Biochemist: The target is an HPt domain-containing protein from Actibacterium atlanticum: MLWLEDEPLHLDPERMAGFYVDLGEAQAQVAMARSMSALRRKLGRAAMHNANENWNSLARTARSIATIADPLGLSSLSAVARDVARTAEAEDHVALAATMARLERVSDRSFKMMSQMQHF

The starting binder is a nanobody: QVQLQESGGGLVQAGGSLRLSCAASEHTGRILVMGWFRQAPGKEREFVAAIFTQFGSTYYADSVKGRFTISRDNAKRTQYLQMSSLKPEDTAVYYCAAIVRFRSRRWRESFTYWGQGTQVTVSS

Predicted starting complex, target first:
């Protein structure tokens, strides 16, 4: 059973396609790069807030991650970011630790795959 | 603009495995999605699997989930379809396909580059 370490990154392919159709290929690539940069910064802030036990700031940052990820079709990232926000707001620290671990795995896969695609 | 070449088809017994390959030409523009379709005699071409190159996300037809795996080798500009637990119903010509630009929110409508096809025959 290998599915725990290699949770598949799920995209909403119709949202992804819509993003490209609405902006055109060149502008969509630029906007994607800018959004991924913003996501990297906010994921770093979320990790800092979690380490400092700033639960309200963590929840707010996680909701912001979901808001950026949704229109790009990054549905796994958006869903797990919402779970982080929910568990942080509920002060369910056991569930929060699990959802933060999931967020880190999903984000690491997303950014690793983006780096590999730049070589295509 | 994009040239796709399939290989790896052949005759295999039910329950067996086969790996299809699809190489994309070096002069292609950016490929956003690589995919496989298949067509059995007298039937419409149907979607089998796809991989989104930006994030490596994979999608499968229900009929092949758990049996087929799509993957890529970025260094070789090649994608693979690993087929396992093959059934006679999988007998078809398999086509590699690519999206270089989304033309519709129904993303599957944007496959505009196609290979020549490779025959897969699964005997009882």
């Amino acid at each position: 059973m290998l599915w725990l370490e290699d949770e598949p990154l799920h995209l909403d392919p119709e949202r992804m396609a819509g993003f490209y159709v609405d902006l055109g290929e060149a502008q969509a690539q630029v906007a994607m790069a800018r959004s991924m940069s913003a996501l990297r910064r906010k994921l770093g802030r979320a990790a800092m807030h979690n380490a400092n036990e700033n639960w309200n700031s963590l929840a707010r940052t996680a909701r912001s991650i979901a808001t950026i990820a949704d229109p790009l079709g990054l549905s796994s990232l958006s869903a797990v970011a919402r779970d982080v926000a929910r568990t942080a707001e509920a002060e369910d620290h056991v569930a929060l630790a699990a959802t933060m671990a999931r967020l880190e795995r999903v984000s690491d896969r997303s950014f690793k795959m983006m780096s590999q695609m730049q070589h295509f | 603009q994009v040239q796709l070449q399939e290989s790896g088809g052949g005759l295999v017994q039910a329950g067996g495995s086969l790996r299809l390959s699809c190489a994309a030409s070096e002069h292609t523009g950016r490929i956003l999605v690589m995919g496989w379709f298949r067509q059995a005699p007298g039937k419409e071409r149907e979607f089998v699997a796809a991989i989104f190159t930006q994030f490596g996300s994979t999608y499968y037809a229900d009929s092949v989930k758990g049996r087929f795996t799509i993957s890529r080798d970025n260094a070789k500009r090649t994608q693979y379809l690993q087929m396992s637990s093959l059934k006679p119903e999988d007998t078809a010509v398999y086509y590699c396909a690519a999206i270089v630009r989304f033309r519709s929110r129904r993303w599957r409508e944007s496959f505009t580059y196609w290979g020549q096809g490779t025959q897969v025959t699964v005997s009882s």

Structural biologist: Every structure and binding effect here is predicted by computer rather than measured.

Biochemist: Numbering sequentially along each chain, round one makes G56R and S57T in the binder's CDR2. Where does this variant land relative to the start?

Structural biologist: Far below it, by prediction, so the start remains the baseline. There, G56 grazes target M113 and S57 hydrogen-bonds to the backbone of target L9. The variant cannot be placed reliably. Arginine may crowd the loop, but the two mutations cannot be separated.

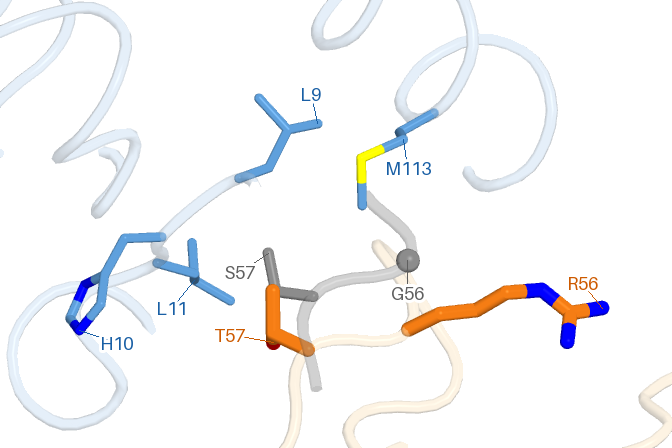
G56R and S57T near target L9, H10, L11 and M113, with old side chains gray, new ones orange and target residues blue. Here and below, any dashes link polar atoms that lie close in one sampled model; a bond that most other predictions lack is treated as absent in the text.

Biochemist: How do R30I in CDR1 and F55A in CDR2 look for binding?

Structural biologist: Promising: predicted binding improves, and this becomes the baseline. R30 only skims the target, whereas I30 rests against target F120. F55 sits among hydrophobic target residues, including L11, M16, M36 and L74. With alanine there, the binder shifts, keeping contact with L11 while the A55 backbone hydrogen-bonds to target R109 and the L9 backbone. Removing the ring may let the backbones pair, though either mutation could supply the gain.

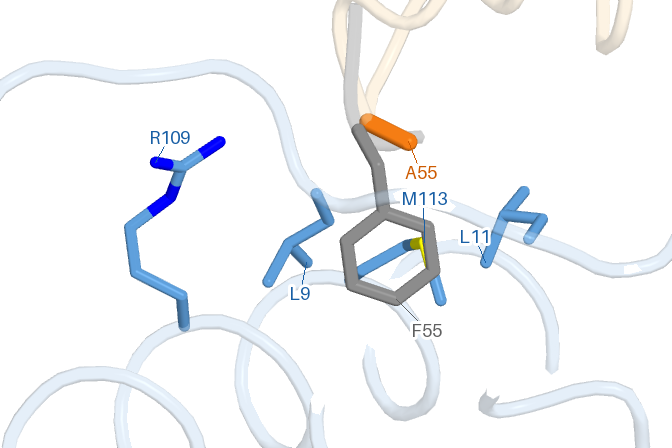
F55A near target L9, L11 and R109, with the old binder laid onto the new pose.

Biochemist: L32I in CDR1 would impair recognition of the target. True?

Structural biologist: Not true; predicted recognition stays about level, and the baseline keeps leucine. Both isomers lie against target M117. The bond from binder A55 to target R109 disappears at no evident cost.

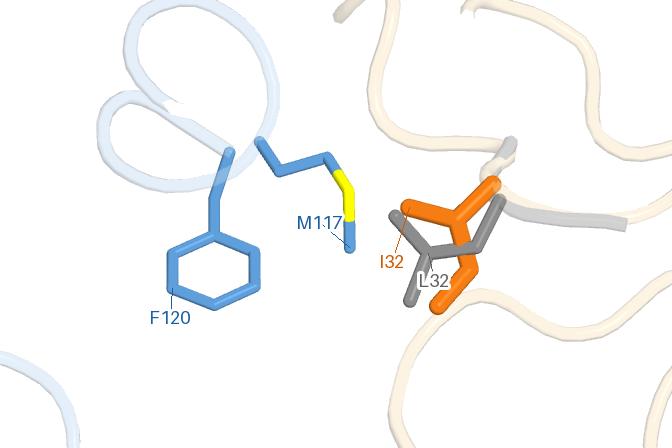
L32I beside target M117 and F120.

Biochemist: Where does S57G land relative to the baseline?

Structural biologist: On par in the prediction, so serine stays. Glycine gives up the hydrogen bond to the target L9 backbone, but binder I31 and L32 now reach target Q116, and binder F52 meets target M113. Those gains may offset the loss.

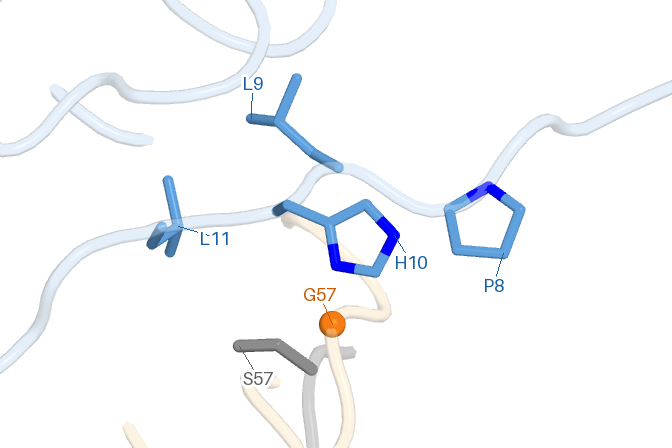
S57G beside target P8, L9, H10 and L11.

Biochemist: How does R105V, in CDR3, look for binding?

Structural biologist: Poor; predicted binding deteriorates, and arginine stays. R105 lies against target G18 and forms a salt bridge with D22 on the same helix. Valine keeps G18 and adds target V21, but that nonpolar contact apparently cannot replace the charge pair. The bond from binder A55 to target R109 also goes.

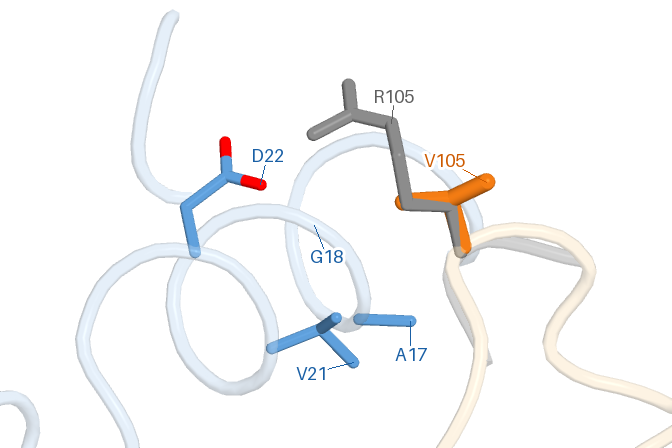
R105V facing target G18, V21 and D22.

Biochemist: G56N with S57D would impair recognition. True?

Structural biologist: Not true; recognition is predicted to improve, and both enter the baseline. G56 merely brushes target P8, while N56 hydrogen-bonds to the target D6 backbone. D57 trades serine's bond to target L9 for hydrogen bonds to target H10 and the L11 backbone, and also leans on H10. Short polar side chains seem to suit this target loop, whose backbone groups are available for bonding.

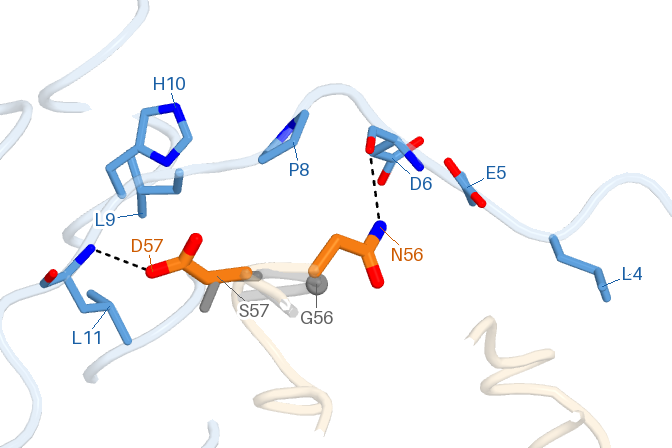
G56N and S57D along target D6, P8, L9, H10 and L11.

Biochemist: Where does the CDR2 pair F52I and N56R land?

Structural biologist: Far below the baseline in predicted binding, so neither is kept. In the baseline, F52 covers target L11 and P13, and N56 bonds to target D6. The variant has no dependable placement. This echoes the earlier arginine at 56, though both times another mutation accompanies it.

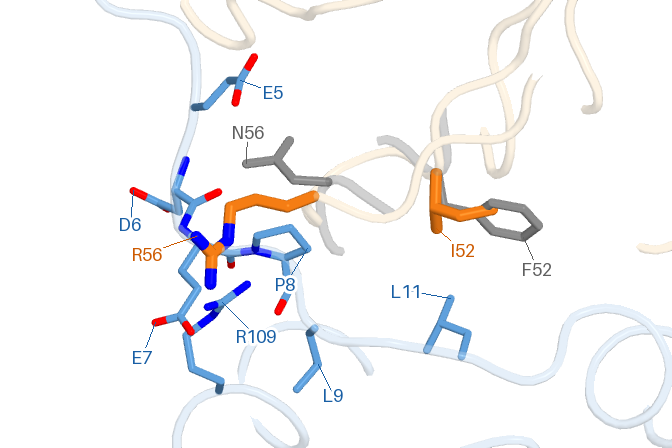
F52I and N56R near target D6, L9 and L11, with the variant laid onto the earlier design's pose.

Biochemist: How do Q54M and D57Y, also in CDR2, look?

Structural biologist: Very poor; modelled binding falls sharply, and the baseline stands. Q54 contacts target M113 and Q116, whereas M54 meets target M16 and Y20 in a shifted pose. Y57 still bonds to the target loop's backbone but leaves H10 for L11 and M113, and binder A55 loses its backbone pairing with target L9. The bulky tyrosine may push CDR2 out of register.

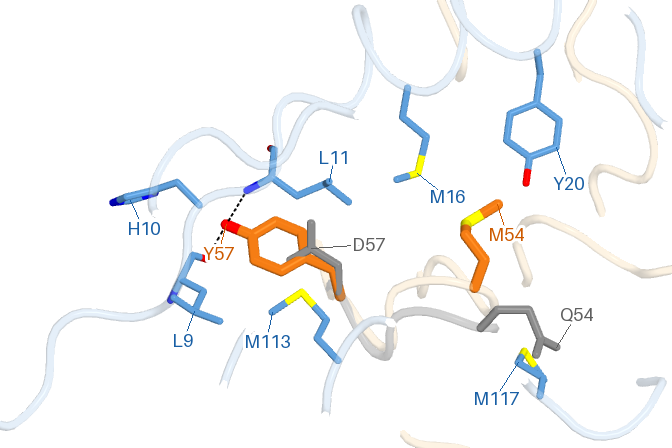
Q54M and D57Y near target L9, L11, M16 and Y20, with the old binder laid onto the new pose.

Biochemist: Q54F alone would impair recognition. True?

Structural biologist: Not true; computed recognition improves, and F54 joins the baseline. The ring keeps glutamine's contacts with target M113 and Q116 and adds M117, plausibly because an aromatic face fits well against methionines. Elsewhere, binder I30 gains target H119, binder F102 loses target M16, and D57 exchanges its earlier H10 bond for bonds to the target backbone at L9 and H10.

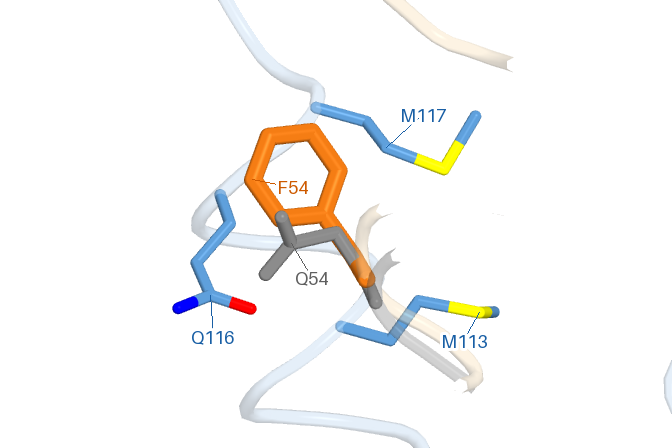
Q54F against target M113, Q116 and M117.

Biochemist: A55F and N56G restore two starting residues. Where does that variant land?

Structural biologist: Far below the baseline, as modelled, so it is dropped. F55 returns to the target's hydrophobic cluster around M16, M36 and L74, without alanine's backbone bonds, and G56 loses the bond to target D6. The binder shifts, taking F54 off target M113. Burying the ring apparently does not repay those losses.

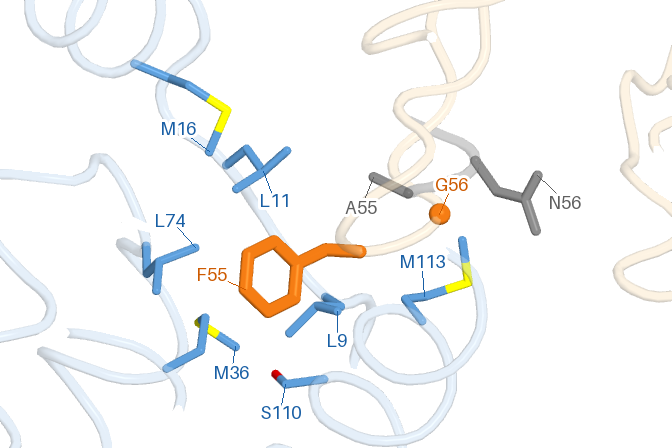
A55F and N56G among target L9, L11, M16, M36, L74 and M113.

Biochemist: How does R105G look for binding?

Structural biologist: Very poor; predicted binding drops steeply, and R105 stays. Glycine has no side chain to cover target G18 or pair with D22, and no trustworthy complex emerges. It may also loosen CDR3, a cost valine is less likely to carry.

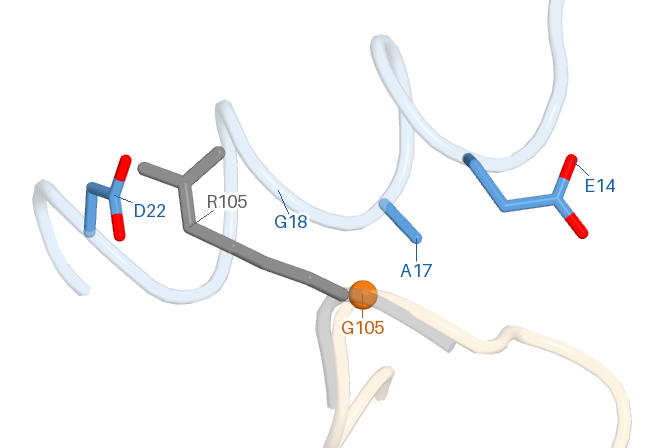
R105G near target A17, G18 and D22.

Biochemist: F54S, together with W107I in CDR3, would impair recognition. True?

Structural biologist: True, predicted recognition is severely impaired, and both aromatics stay. In the baseline, F54 spans target M113, Q116 and M117, while W107 sits against target P13 and E14. The variant's placement is uncertain, so lost packing at either site is only an inference.

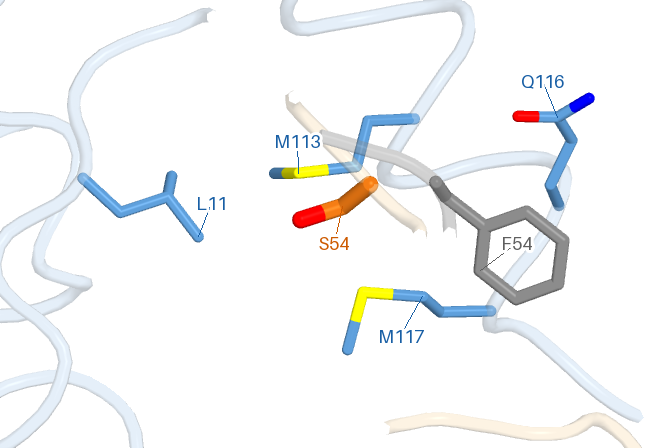
F54S near target M113, Q116 and M117, with the variant laid onto the earlier design's pose.

Biochemist: Where do A55W and Y59F, both in CDR2, land?

Structural biologist: Far below the baseline in the prediction, so neither carries forward. Either ring at 59 touches target P13. W55 reaches target M16, L74 and M114 but lacks alanine's backbone bonds; the pose moves, and binder N56 loses target D6. As with phenylalanine, bulk at 55 is the likelier cause.

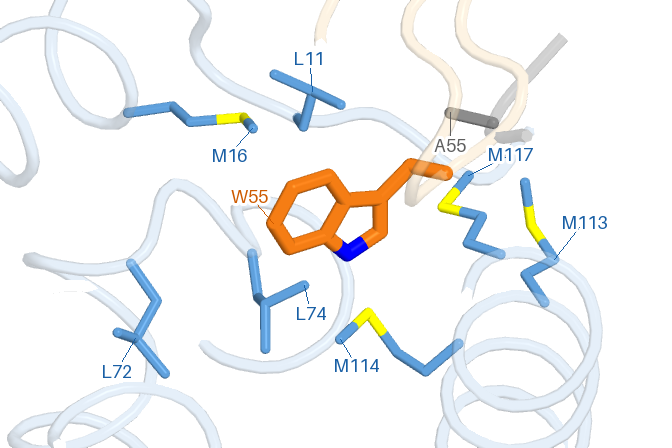
A55W among target L11, M16, L74, M114 and M117.

Biochemist: How does the CDR3 pair F102V and R105K look?

Structural biologist: Very poor; expected binding is much weaker, and the baseline holds. F102 normally lies on target A17 and Y20, near the bridge from binder R105 to target D22. With no reliable model of the new contacts, I cannot tell whether the smaller valine or the shorter lysine matters more. Keeping the positive charge is not enough in this pair.

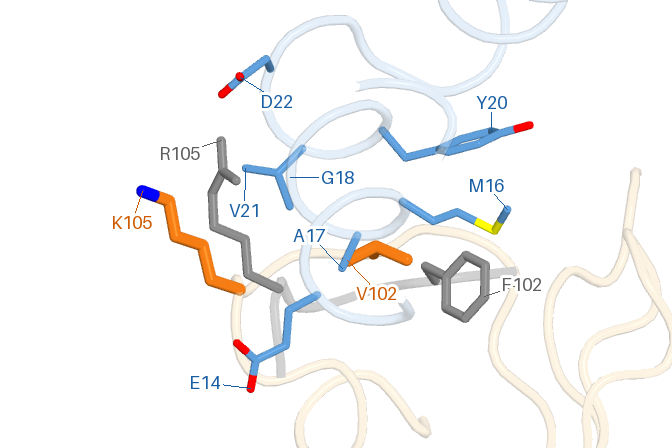
F102V and R105K along target A17, G18, Y20 and D22.

Biochemist: D57M with F102I would impair recognition. True?

Structural biologist: True, and by a large predicted margin, so both are discarded. Methionine cannot reproduce aspartate's hydrogen bonds to the target loop, and isoleucine may cover target A17 and Y20 less well than a ring. The variant's pose is too uncertain to confirm either idea.

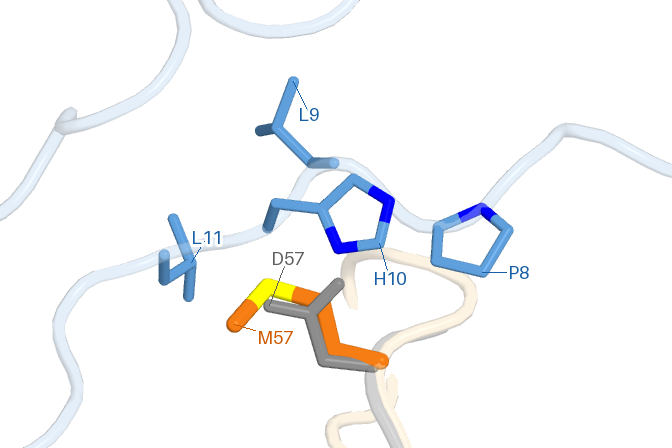
D57M near target L9, H10 and L11, with the variant laid onto the earlier design's pose.

Biochemist: Where does F54G land on its own?

Structural biologist: Far below the baseline in computed binding, so F54 stays. Glycine hardly reaches target M113 and Q116 and leaves M117 behind. Binder A55 and N56 lose their bonds to target R109 and D6, and new contacts from binder D57 and Y59 do not compensate. The ring may both supply packing and steady the rest of CDR2.

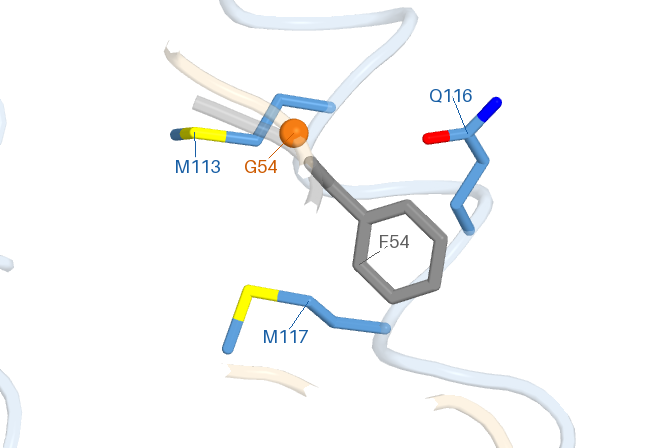
F54G beside target M113, Q116 and M117.

Biochemist: How do F54T and D57W look for binding?

Structural biologist: Very poor; modelled binding deteriorates greatly, leaving the baseline unchanged. Threonine retains only target Q116 from the ring's contacts. Tryptophan replaces aspartate's hydrogen bonds with packing against target L9, L11 and P13. The binder shifts, and its A55 and N56 lose their bonds to the target loop, suggesting that bulk is a poor substitute for that polar network.

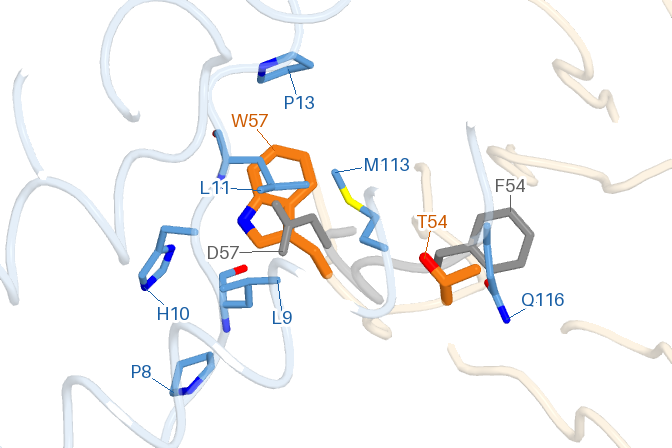
F54T and D57W near target L9, L11, P13 and Q116.

Biochemist: F54S with R101N in CDR3 would impair recognition. True?

Structural biologist: True, predicted recognition suffers badly, and neither is adopted. No convincing bound arrangement emerges. R101 makes only glancing contact with target E25, so losing the F54 ring is the likelier explanation, consistent with F54G.

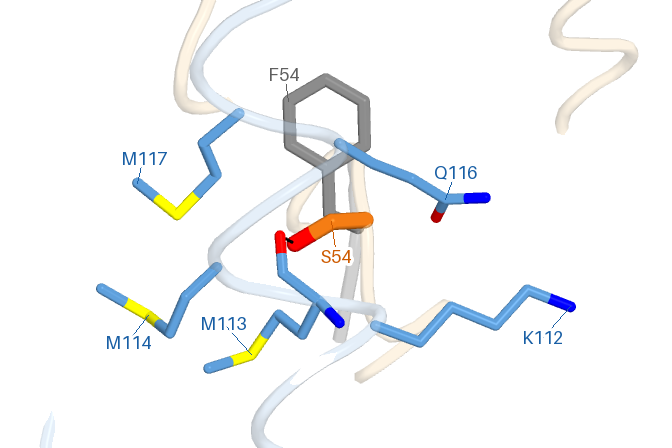
F54S beside target M113, Q116 and M117.

Biochemist: Which design is best overall?

Structural biologist: The one carrying R30I, Q54F, F55A, G56N and S57D. It is predicted to bind far better than the start, with a confidently modelled interface.

Its sequence is: QVQLQESGGGLVQAGGSLRLSCAASEHTGIILVMGWFRQAPGKEREFVAAIFTFANDTYYADSVKGRFTISRDNAKRTQYLQMSSLKPEDTAVYYCAAIVRFRSRRWRESFTYWGQGTQVTVSS

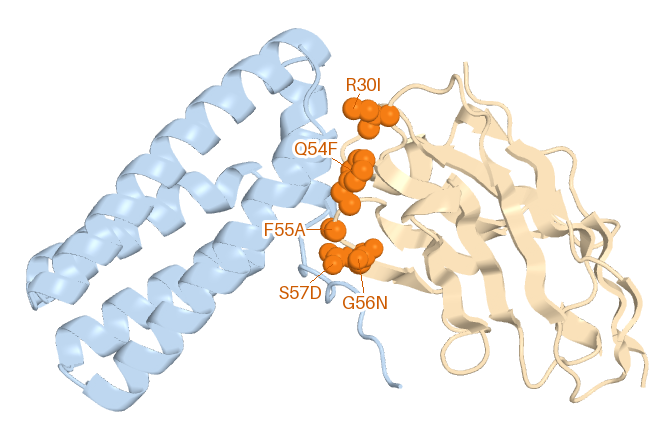
The whole final complex, with the target pale blue, the binder pale orange and side chains that differ from the start as orange spheres.

Biochemist: What does this target want from a binder?

Structural biologist: The predictions favor a CDR2 that joins hydrophobic packing to backbone recognition. That means phenylalanine at 54 against target M113, Q116 and M117, a small alanine at 55 pairing with the target L9 backbone, and short polar residues, N56 and D57, bonding to the target loop from D6 to L11. In CDR3, they favor arginine at 105 opposite target D22. Single mutations support F54 and R105 directly; the case for 55 through 57 rests on paired changes.

Around that core, the favored design keeps aromatics at binder 52, 59 and 107 on target P13, and at 102 on target A17 and Y20. Aliphatic residues at binder 30 and 32 meet target H119 and M117, with leucine or isoleucine serving about equally at 32.

The predictions argue against shrinking 54 or removing the salt bridge at 105. More tentatively, they disfavor large rings at 55, arginine at 56, bulky residues at 57, and replacing the aromatics at 52, 102 or 107 with smaller branched side chains.